# Mutating a minibinder against methylmalonyl-CoA epimerase

Target, methylmalonyl-CoA epimerase from the Bacteroidota/Chlorobiota group: MIRLEHIGIAVRDARAVATLYEQLLGHGPYKAETVEREGVRTHFIQAGTAKLELLEALGPDSPVAKYLERRGEGLHHLAFEVDDIHAEMQRLRDLGFTPLSDEPRPGADGKLIFFLHPKQTHGVLVEFCQSVDAGS

Starting binder, 93 residues: REIRVSDEEARRLEDLARELLERMERLGEPSSSSYSLKRFLEIYEESKDRVKRAVRRFMKVFGISSVEELIEELRRDIDLIFDLAMFAENEPR

The predicted pose of the binder on its target:
Amino acid sequence: MIRLEHIGIAVRDARAVATLYEQLLGHGPYKAETVEREGVRTHFIQAGTAKLELLEALGPDSPVAKYLERRGEGLHHLAFEVDDIHAEMQRLRDLGFTPLSDEPRPGADGKLIFFLHPKQTHGVLVEFCQSVDAGS
Amino acid sequence: REIRVSDEEARRLEDLARELLERMERLGEPSSSSYSLKRFLEIYEESKDRVKRAVRRFMKVFGISSVEELIEELRRDIDLIFDLAMFAENEPR
Repeated sequence: MIRLEHIGIAVRDARAVATLYEQLLGHGPYKAETVEREGVRTHFIQAGTAKLELLEALGPDSPVAKYLERRGEGLHHLAFEVDDIHAEMQRLRDLGFTPLSDEPRPGADGKLIFFLHPKQTHGVLVEFCQSVDAGS
Repeated sequence: REIRVSDEEARRLEDLARELLERMERLGEPSSSSYSLKRFLEIYEESKDRVKRAVRRFMKVFGISSVEELIEELRRDIDLIFDLAMFAENEPR
């Protein structure tokens, strides 16, 4: 089963944008997670069965900071949750896609992830993710 | 047809990245292209093999058939370094 898990939004000021989405949706972020090695602080807002992720750079070397300088604030990526990320990666290769990596890797929120570059998707950075269960 | 990136070809990309970074630093303040060039160089210094794998994958996705063509494309459009650095950052160690 494939479902929309989250939409990532690159932001310069997560507090201001969280306030905006609180006005739009009726509630703000329920948690934040800082991943120092990736230079990002992610704020999570529930949107039905999916989430919004506000992506705030920790410093100028962050991939999010580079995105902000090049593109400004806005939609950064779509993420689809799958039941078996290794099988999904192979399925996409069989269809002719080339993921950004040979293997899934750890991402935020306890997920394994991989990406498809926008060149292959009509301009959208697409993430596939799987929750990592304890005891898997 | 499998795209391959030799050690010599990877070094030519390193040399290009250094040349472009030095030129941008002489001309003004660092930009996001400067940071992407620096990141590409950092990853190259850490692991040449990681860069070779990333460049091969980038070339396949972007329909670039040789490193010489990639060098020409980077000279025409430095913003392409953002995408190349993204491939390098996502390549497993």

The target site included a helical patch bearing Lys66, Glu69 and Arg70, a loop from Thr98 to Glu103, and nearby Arg105, His117, Lys119 and Gln120. The binder faced it mainly with its second, third and fifth helices. Nothing was measured: all structures and outcomes here were computed by a prediction model.

## Serine 31 to asparagine

Modeling suggested that, upon changing serine 31 to asparagine, the binder gained much affinity. Both side chains only grazed the target's Glu69 from a loop, so the effect was probably indirect. Elsewhere, binder Asp79 gained a salt bridge and backbone hydrogen bond to target Arg70, and binder Phe82 settled against target Tyr67. This mutant became the current lead.

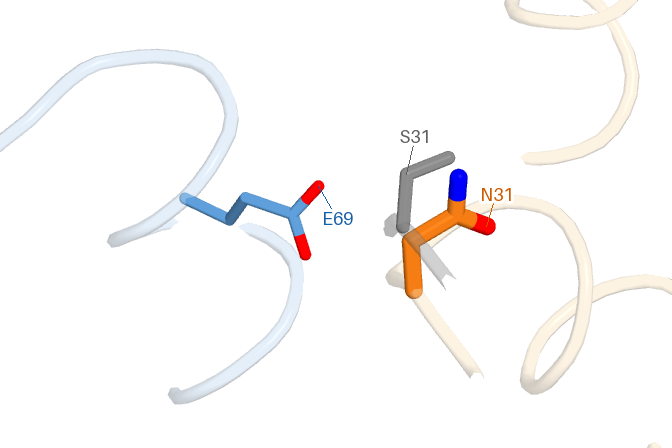
Serine 31 to asparagine beside target Glu69, with the old side chain gray, the new one orange and target residues blue. In every panel, a dashed line is a polar contact in that particular model; the discussion ignores those that don't recur across predictions.

## Arginine 56 to lysine, phenylalanine 62 to valine

As a result of arginine 56 to lysine and phenylalanine 62 to valine, both in helix 3, predicted affinity fell sharply. No reliable pose emerged. Arg56 had only brushed the target's Asp102, whereas Phe62 had rested on its His117 and Lys119, making the lost ring the likelier, though unproven, cause.

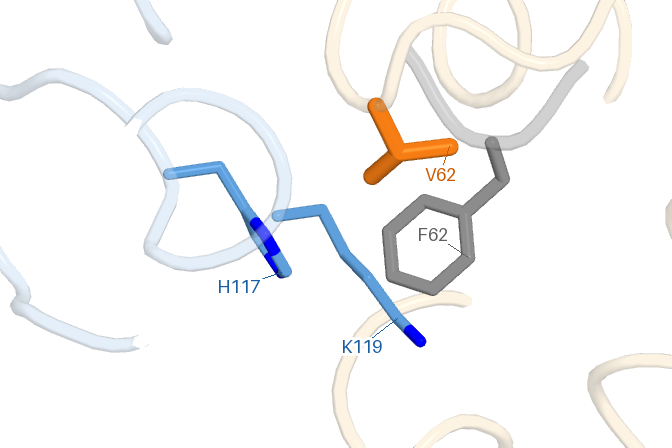
Phenylalanine 62 to valine, with target His117 and Lys119.

## Arginine 53 to aspartate, arginine 57 to methionine

With arginine 53 to aspartate and arginine 57 to methionine installed, the binder was predicted to be far inferior. Arg57 had lain along the target's Thr98, Leu100, Ser101 and Asp102, forming a salt bridge with the last. Methionine kept only Thr98, while binder Asp53 put a negative charge near Asp102. Together they apparently traded attraction for repulsion.

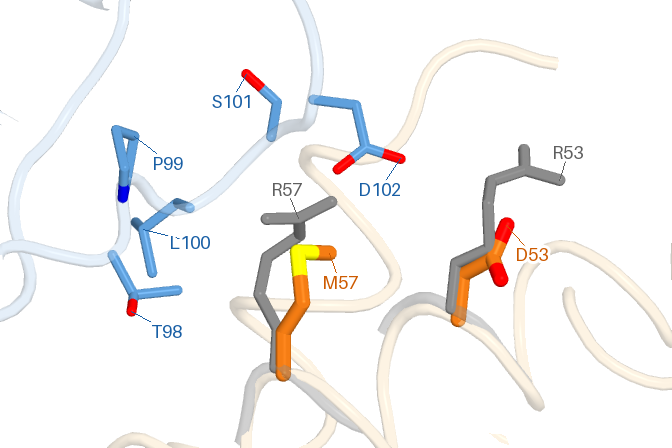
Arginine 53 to aspartate and arginine 57 to methionine, along target Thr98 to Asp102.

## Asparagine 31 to leucine, glutamate 91 to tyrosine

For the mutant combining asparagine 31 to leucine with glutamate 91 to tyrosine, computed binding was on par with the current lead. Leu31 still skimmed target Glu69. In the binder's terminal loop, Tyr91 removed a negative charge near target Asp102 and leaned on target Arg105. Other contacts came and went, perhaps cancelling out, and neither mutation was kept.

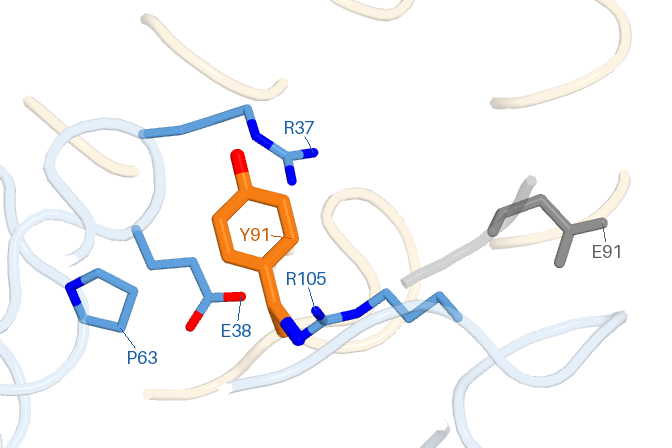
Glutamate 91 to tyrosine near target Glu38 and Arg105, with the old binder overlaid on the new pose.

## Arginine 57 to glutamate, phenylalanine 82 to aspartate

Modeling suggested that arginine 57 to glutamate plus phenylalanine 82 to aspartate cost a great deal of affinity. The binder could not be placed confidently. Glutamate would be expected to repel the target's Asp102, and aspartate in helix 5 could hardly replace a ring packed against the target's Lys66, Tyr67 and Arg70.

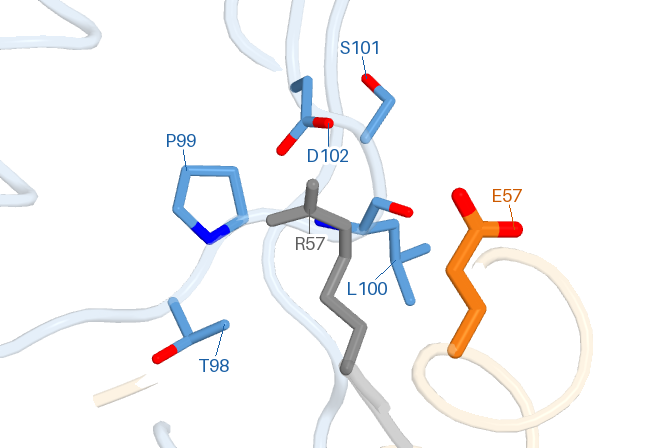
Arginine 57 to glutamate, overlaid on the earlier pose beside target Thr98 to Asp102.

## Valine 61 to asparagine, asparagine 90 to glutamine

Valine 61 to asparagine with asparagine 90 to glutamine brought a steep drop in predicted affinity. The pose was uncertain. Val61 had nestled among target Thr98, Lys119 and Gln120, while Asn90 had touched target Leu100 and hydrogen-bonded to Arg105. Either added polarity at 61 or added length at 90 could have been responsible.

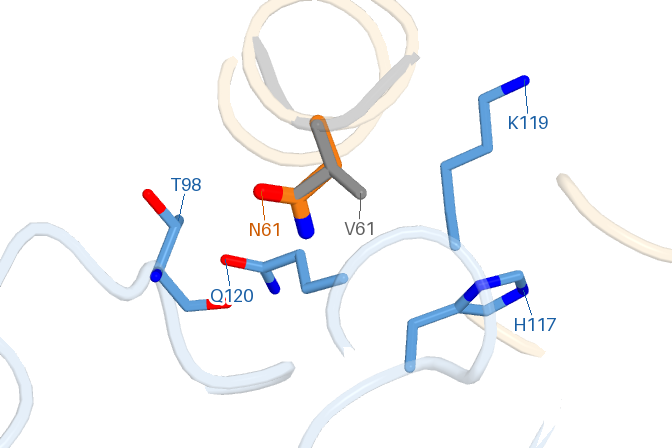
Valine 61 to asparagine, overlaid on the earlier pose near target Thr98, Lys119 and Gln120.

## Arginine 57 to asparagine

With arginine 57 to asparagine in place, the binder was predicted to be far superior. Asparagine covered less of the target loop, but kept Thr98 and hydrogen-bonded to Asp102. Binder Arg53 took over the salt bridge to Asp102, and binder Ser32 reached target Arg70. The shorter side chain plausibly made room for Arg53 while still donating a hydrogen bond, which methionine and glutamate could not do. This became the current lead.

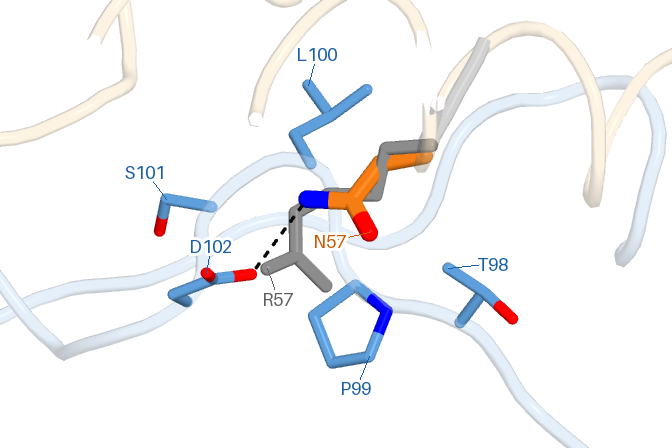
Arginine 57 to asparagine, with target Thr98 to Asp102.

## Serine 33 to asparagine

The serine 33 to asparagine mutant was computed to bind about as well as the current lead. This helix 2 position went from no consistent contact to brushing target Arg70, while binder Ser32 lost its packing there. The position seemed peripheral, and serine stayed.

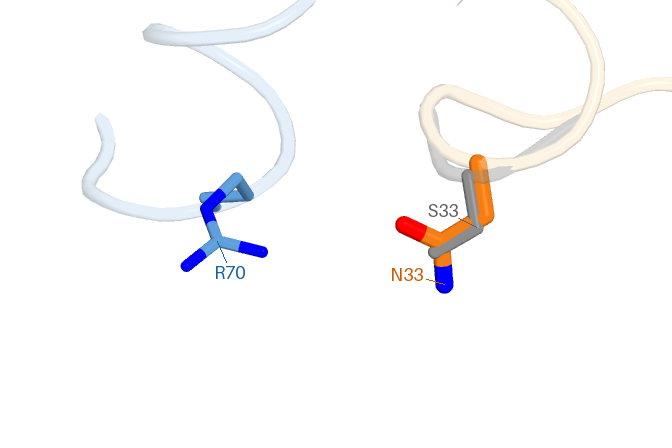
Serine 33 to asparagine, near target Arg70.

## Asparagine 90 to arginine, proline 92 to glutamine

Modeling suggested that, upon changing asparagine 90 to arginine and proline 92 to glutamine, the binder lost much affinity. Arg90 reached the target's Glu38 for a salt bridge and touched its Phe115, but replaced the hydrogen bond to its Arg105 with a like-charge encounter. Gln92 largely gave up proline's packing on target Glu103. The new salt bridge evidently did not compensate.

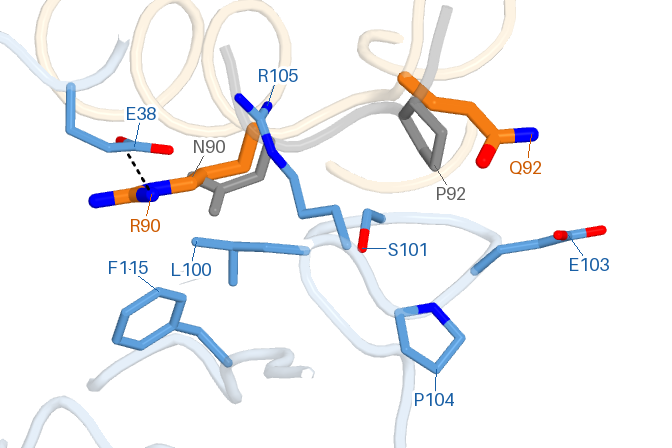
Asparagine 90 to arginine and proline 92 to glutamine, with target Glu38, Glu103, Arg105 and Phe115.

## Lysine 60 to arginine, glutamate 91 to glutamine

As a result of lysine 60 to arginine and glutamate 91 to glutamine, predicted affinity rose. Arg60 lay against target Thr98 as lysine had. Gln91 kept glutamate's hydrogen bond to the backbone of target Asp102, shed the repelling charge and bonded to the side chain too. That looks like the explanation, although neither mutation was tested alone. Both joined the current lead.

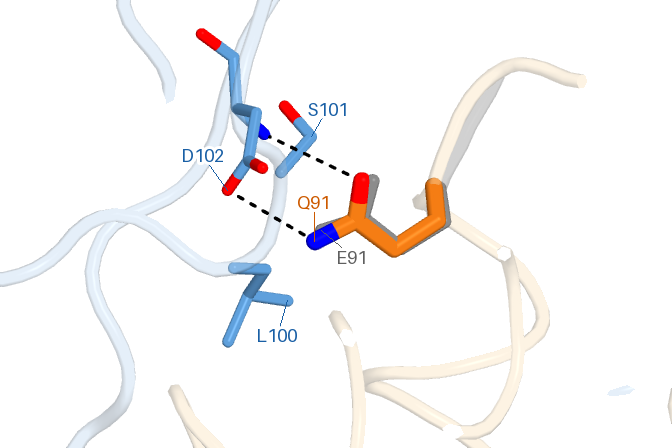
Glutamate 91 to glutamine, with target Leu100, Ser101 and Asp102.

## Arginine 60 to methionine, phenylalanine 87 to leucine

Carrying arginine 60 to methionine and phenylalanine 87 to leucine, the binder was predicted to be much poorer. It found no convincing pose. Arg60 had touched the target's Thr98, and Phe87 in helix 5 had spanned its Leu100 and His117. Leucine may have been too small for that space, but the mutations' effects could not be separated.

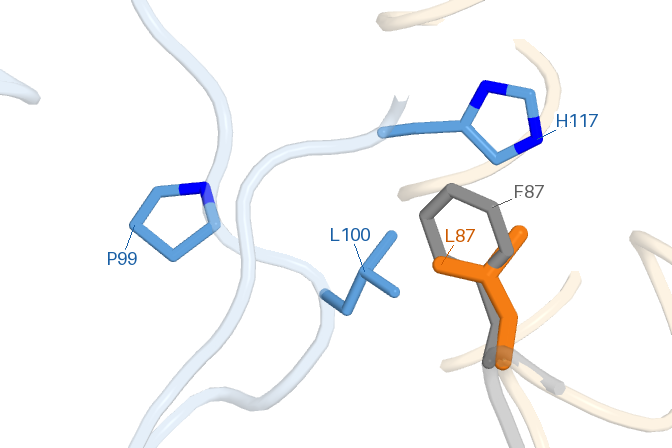
Phenylalanine 87 to leucine, with target Pro99, Leu100 and His117.

## Serine 32 to glutamine

The serine 32 to glutamine mutant had weaker computed binding than the current lead. Serine, in helix 2, had hydrogen-bonded to target Glu69 through both backbone and side chain. Glutamine kept only the backbone bond and left target Arg70. Binder Ser36 gained a hydrogen bond to target Lys66, but binder Tyr35, Asp79 and Phe82 lost contacts, suggesting that the longer side chain disturbed the surrounding fit.

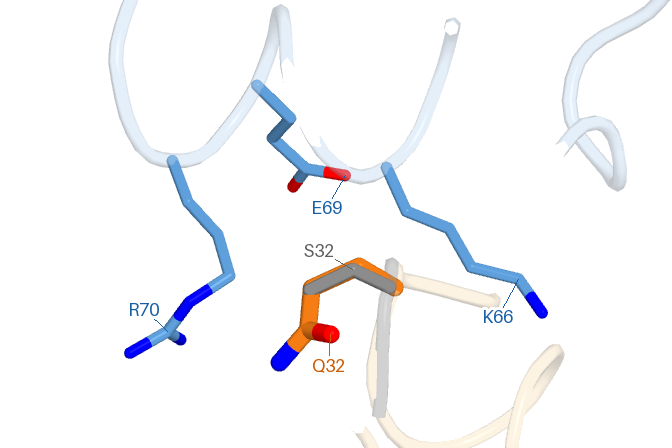
Serine 32 to glutamine, with target Lys66, Glu69 and Arg70.

## Glutamine 91 to asparagine

Modeling suggested that, upon changing glutamine 91 to asparagine, the binder retained its affinity. Asparagine kept the contact with target Ser101 and the bond to Asp102's backbone, but missed its side chain, while binder Pro92 picked up target Arg105. The side-chain bond thus seemed dispensable. Glutamine stayed.

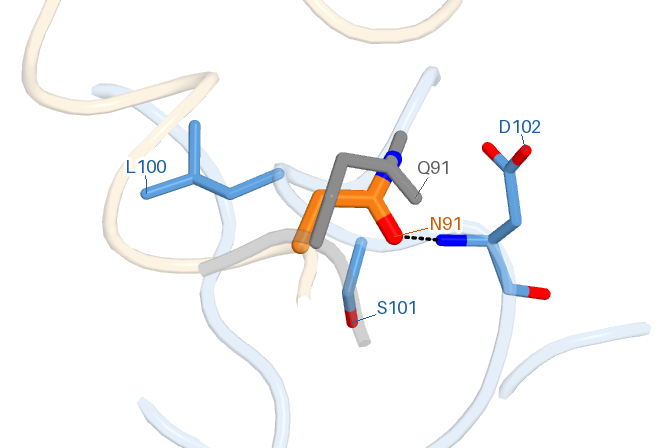
Glutamine 91 to asparagine, with target Leu100, Ser101 and Asp102.

## Asparagine 57 to threonine

Asparagine 57 to threonine caused a large loss of predicted affinity. Threonine touched the target's Leu100 but abandoned its Thr98 and the hydrogen bond to its Asp102. Binder Gln91 also swapped a bond to Asp102 for one to the Leu100 backbone. Being small and polar was apparently not enough at 57 without the reach to engage Asp102.

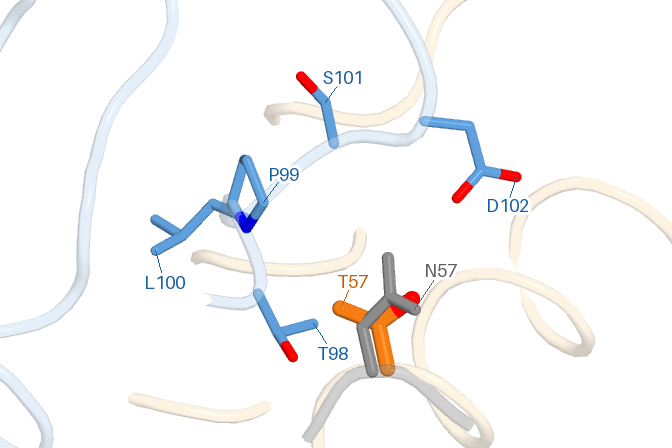
Asparagine 57 to threonine, with target Thr98 to Asp102.

## Phenylalanine 87 to lysine

With phenylalanine 87 to lysine installed, the binder was predicted to be markedly inferior. No dependable pose remained. A flexible, charged chain was presumably a poor substitute for a ring against target Leu100 and His117, and here a single mutation showed that the position mattered.

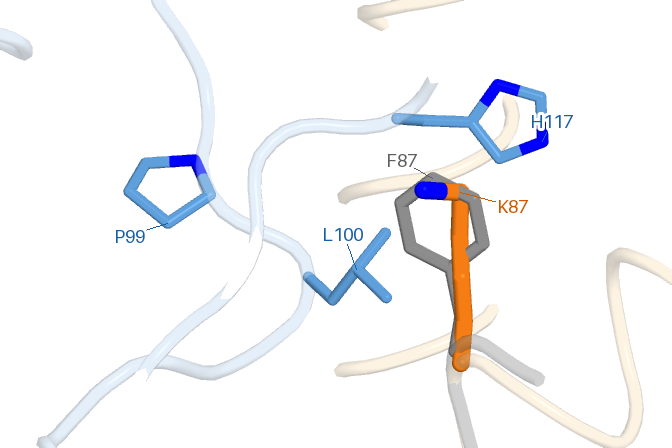
Phenylalanine 87 to lysine, overlaid on the earlier pose near target Leu100 and His117.

## Serine 32 to valine, phenylalanine 62 to leucine

For the mutant pairing serine 32 to valine with phenylalanine 62 to leucine, computed binding was far weaker than the current lead's. Val32 lost the hydrogen bonds to target Glu69, and Leu62 kept target Lys119 but no longer reached His117. Binder Tyr35, Asp79 and Phe82 lost the same contacts as with Gln32, hinting that both mutations contributed.

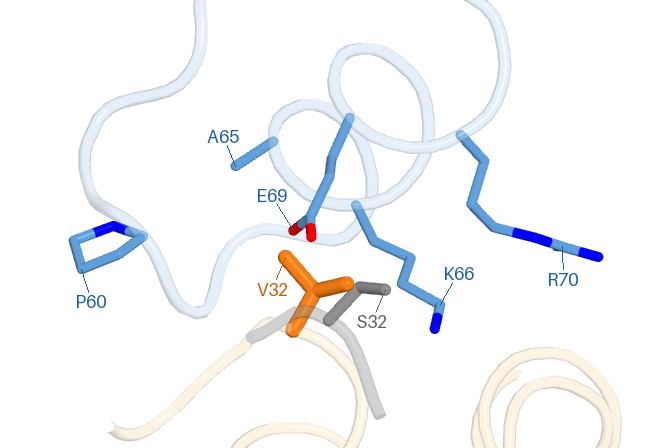
Serine 32 to valine, with target Lys66, Glu69 and Arg70.

## Valine 61 to leucine

Modeling suggested that, upon changing valine 61 to leucine, the binder lost affinity. Leucine kept the target's Lys119 and Gln120 but exchanged Thr98 for His117, and binder Asp79 lost its backbone bond to target Arg70. The extra bulk may have nudged the binder out of position.

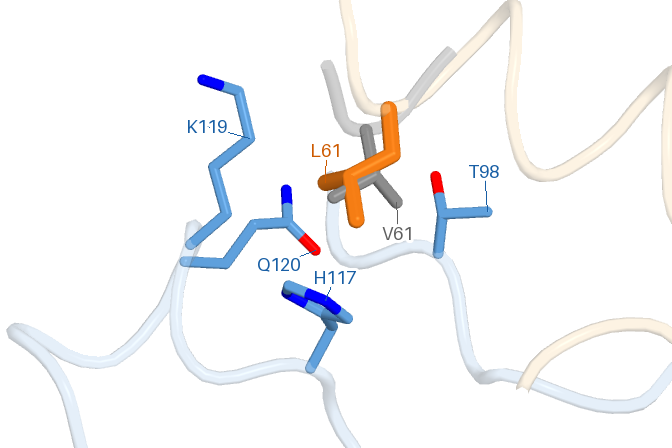
Valine 61 to leucine, with target Thr98, His117, Lys119 and Gln120.

## The final design and what the target wants

The best design carried serine 31 to asparagine, arginine 57 to asparagine, lysine 60 to arginine and glutamate 91 to glutamine. It had a confidently modelled interface and was predicted to bind far better than the start.

Final sequence: REIRVSDEEARRLEDLARELLERMERLGEPNSSSYSLKRFLEIYEESKDRVKRAVRNFMRVFGISSVEELIEELRRDIDLIFDLAMFAENQPR

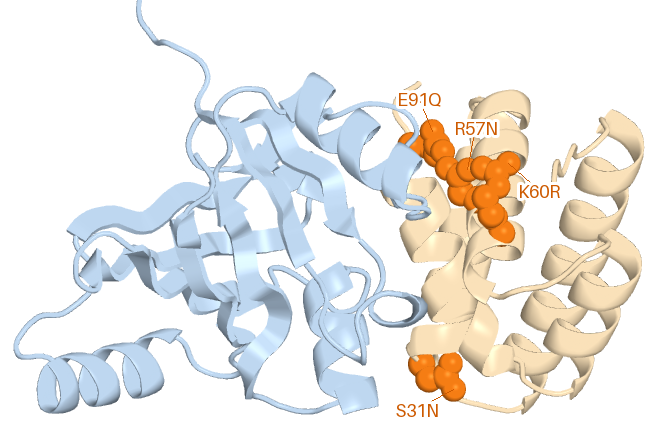
The final complex, with the target pale blue, the binder pale orange and the changed side chains as orange spheres.

The predictions favored a nonpolar center: binder Phe87 against target Leu100 and His117, and compact Val61 between target Thr98 and Lys119. Binder Phe62 and Phe82 also looked worth keeping, though they were only changed in double mutants.

Around the target's Asp102, they favored positive charges and hydrogen-bond donors: binder Arg53, Arg56, Asn57 specifically, and a neutral amide at 91. Binder Asn90 suited target Arg105. At the target's helical patch, they favored small, polar Ser32 against Glu69, supported indirectly by Asn31, with binder Asp79 and Glu89 pairing with target Arg70 and Lys66.

The predictions argued against acidic side chains near the target's Asp102, positive charge beside its Arg105, replacing the binder's interface phenylalanines, and extra bulk at binder positions 32 and 61.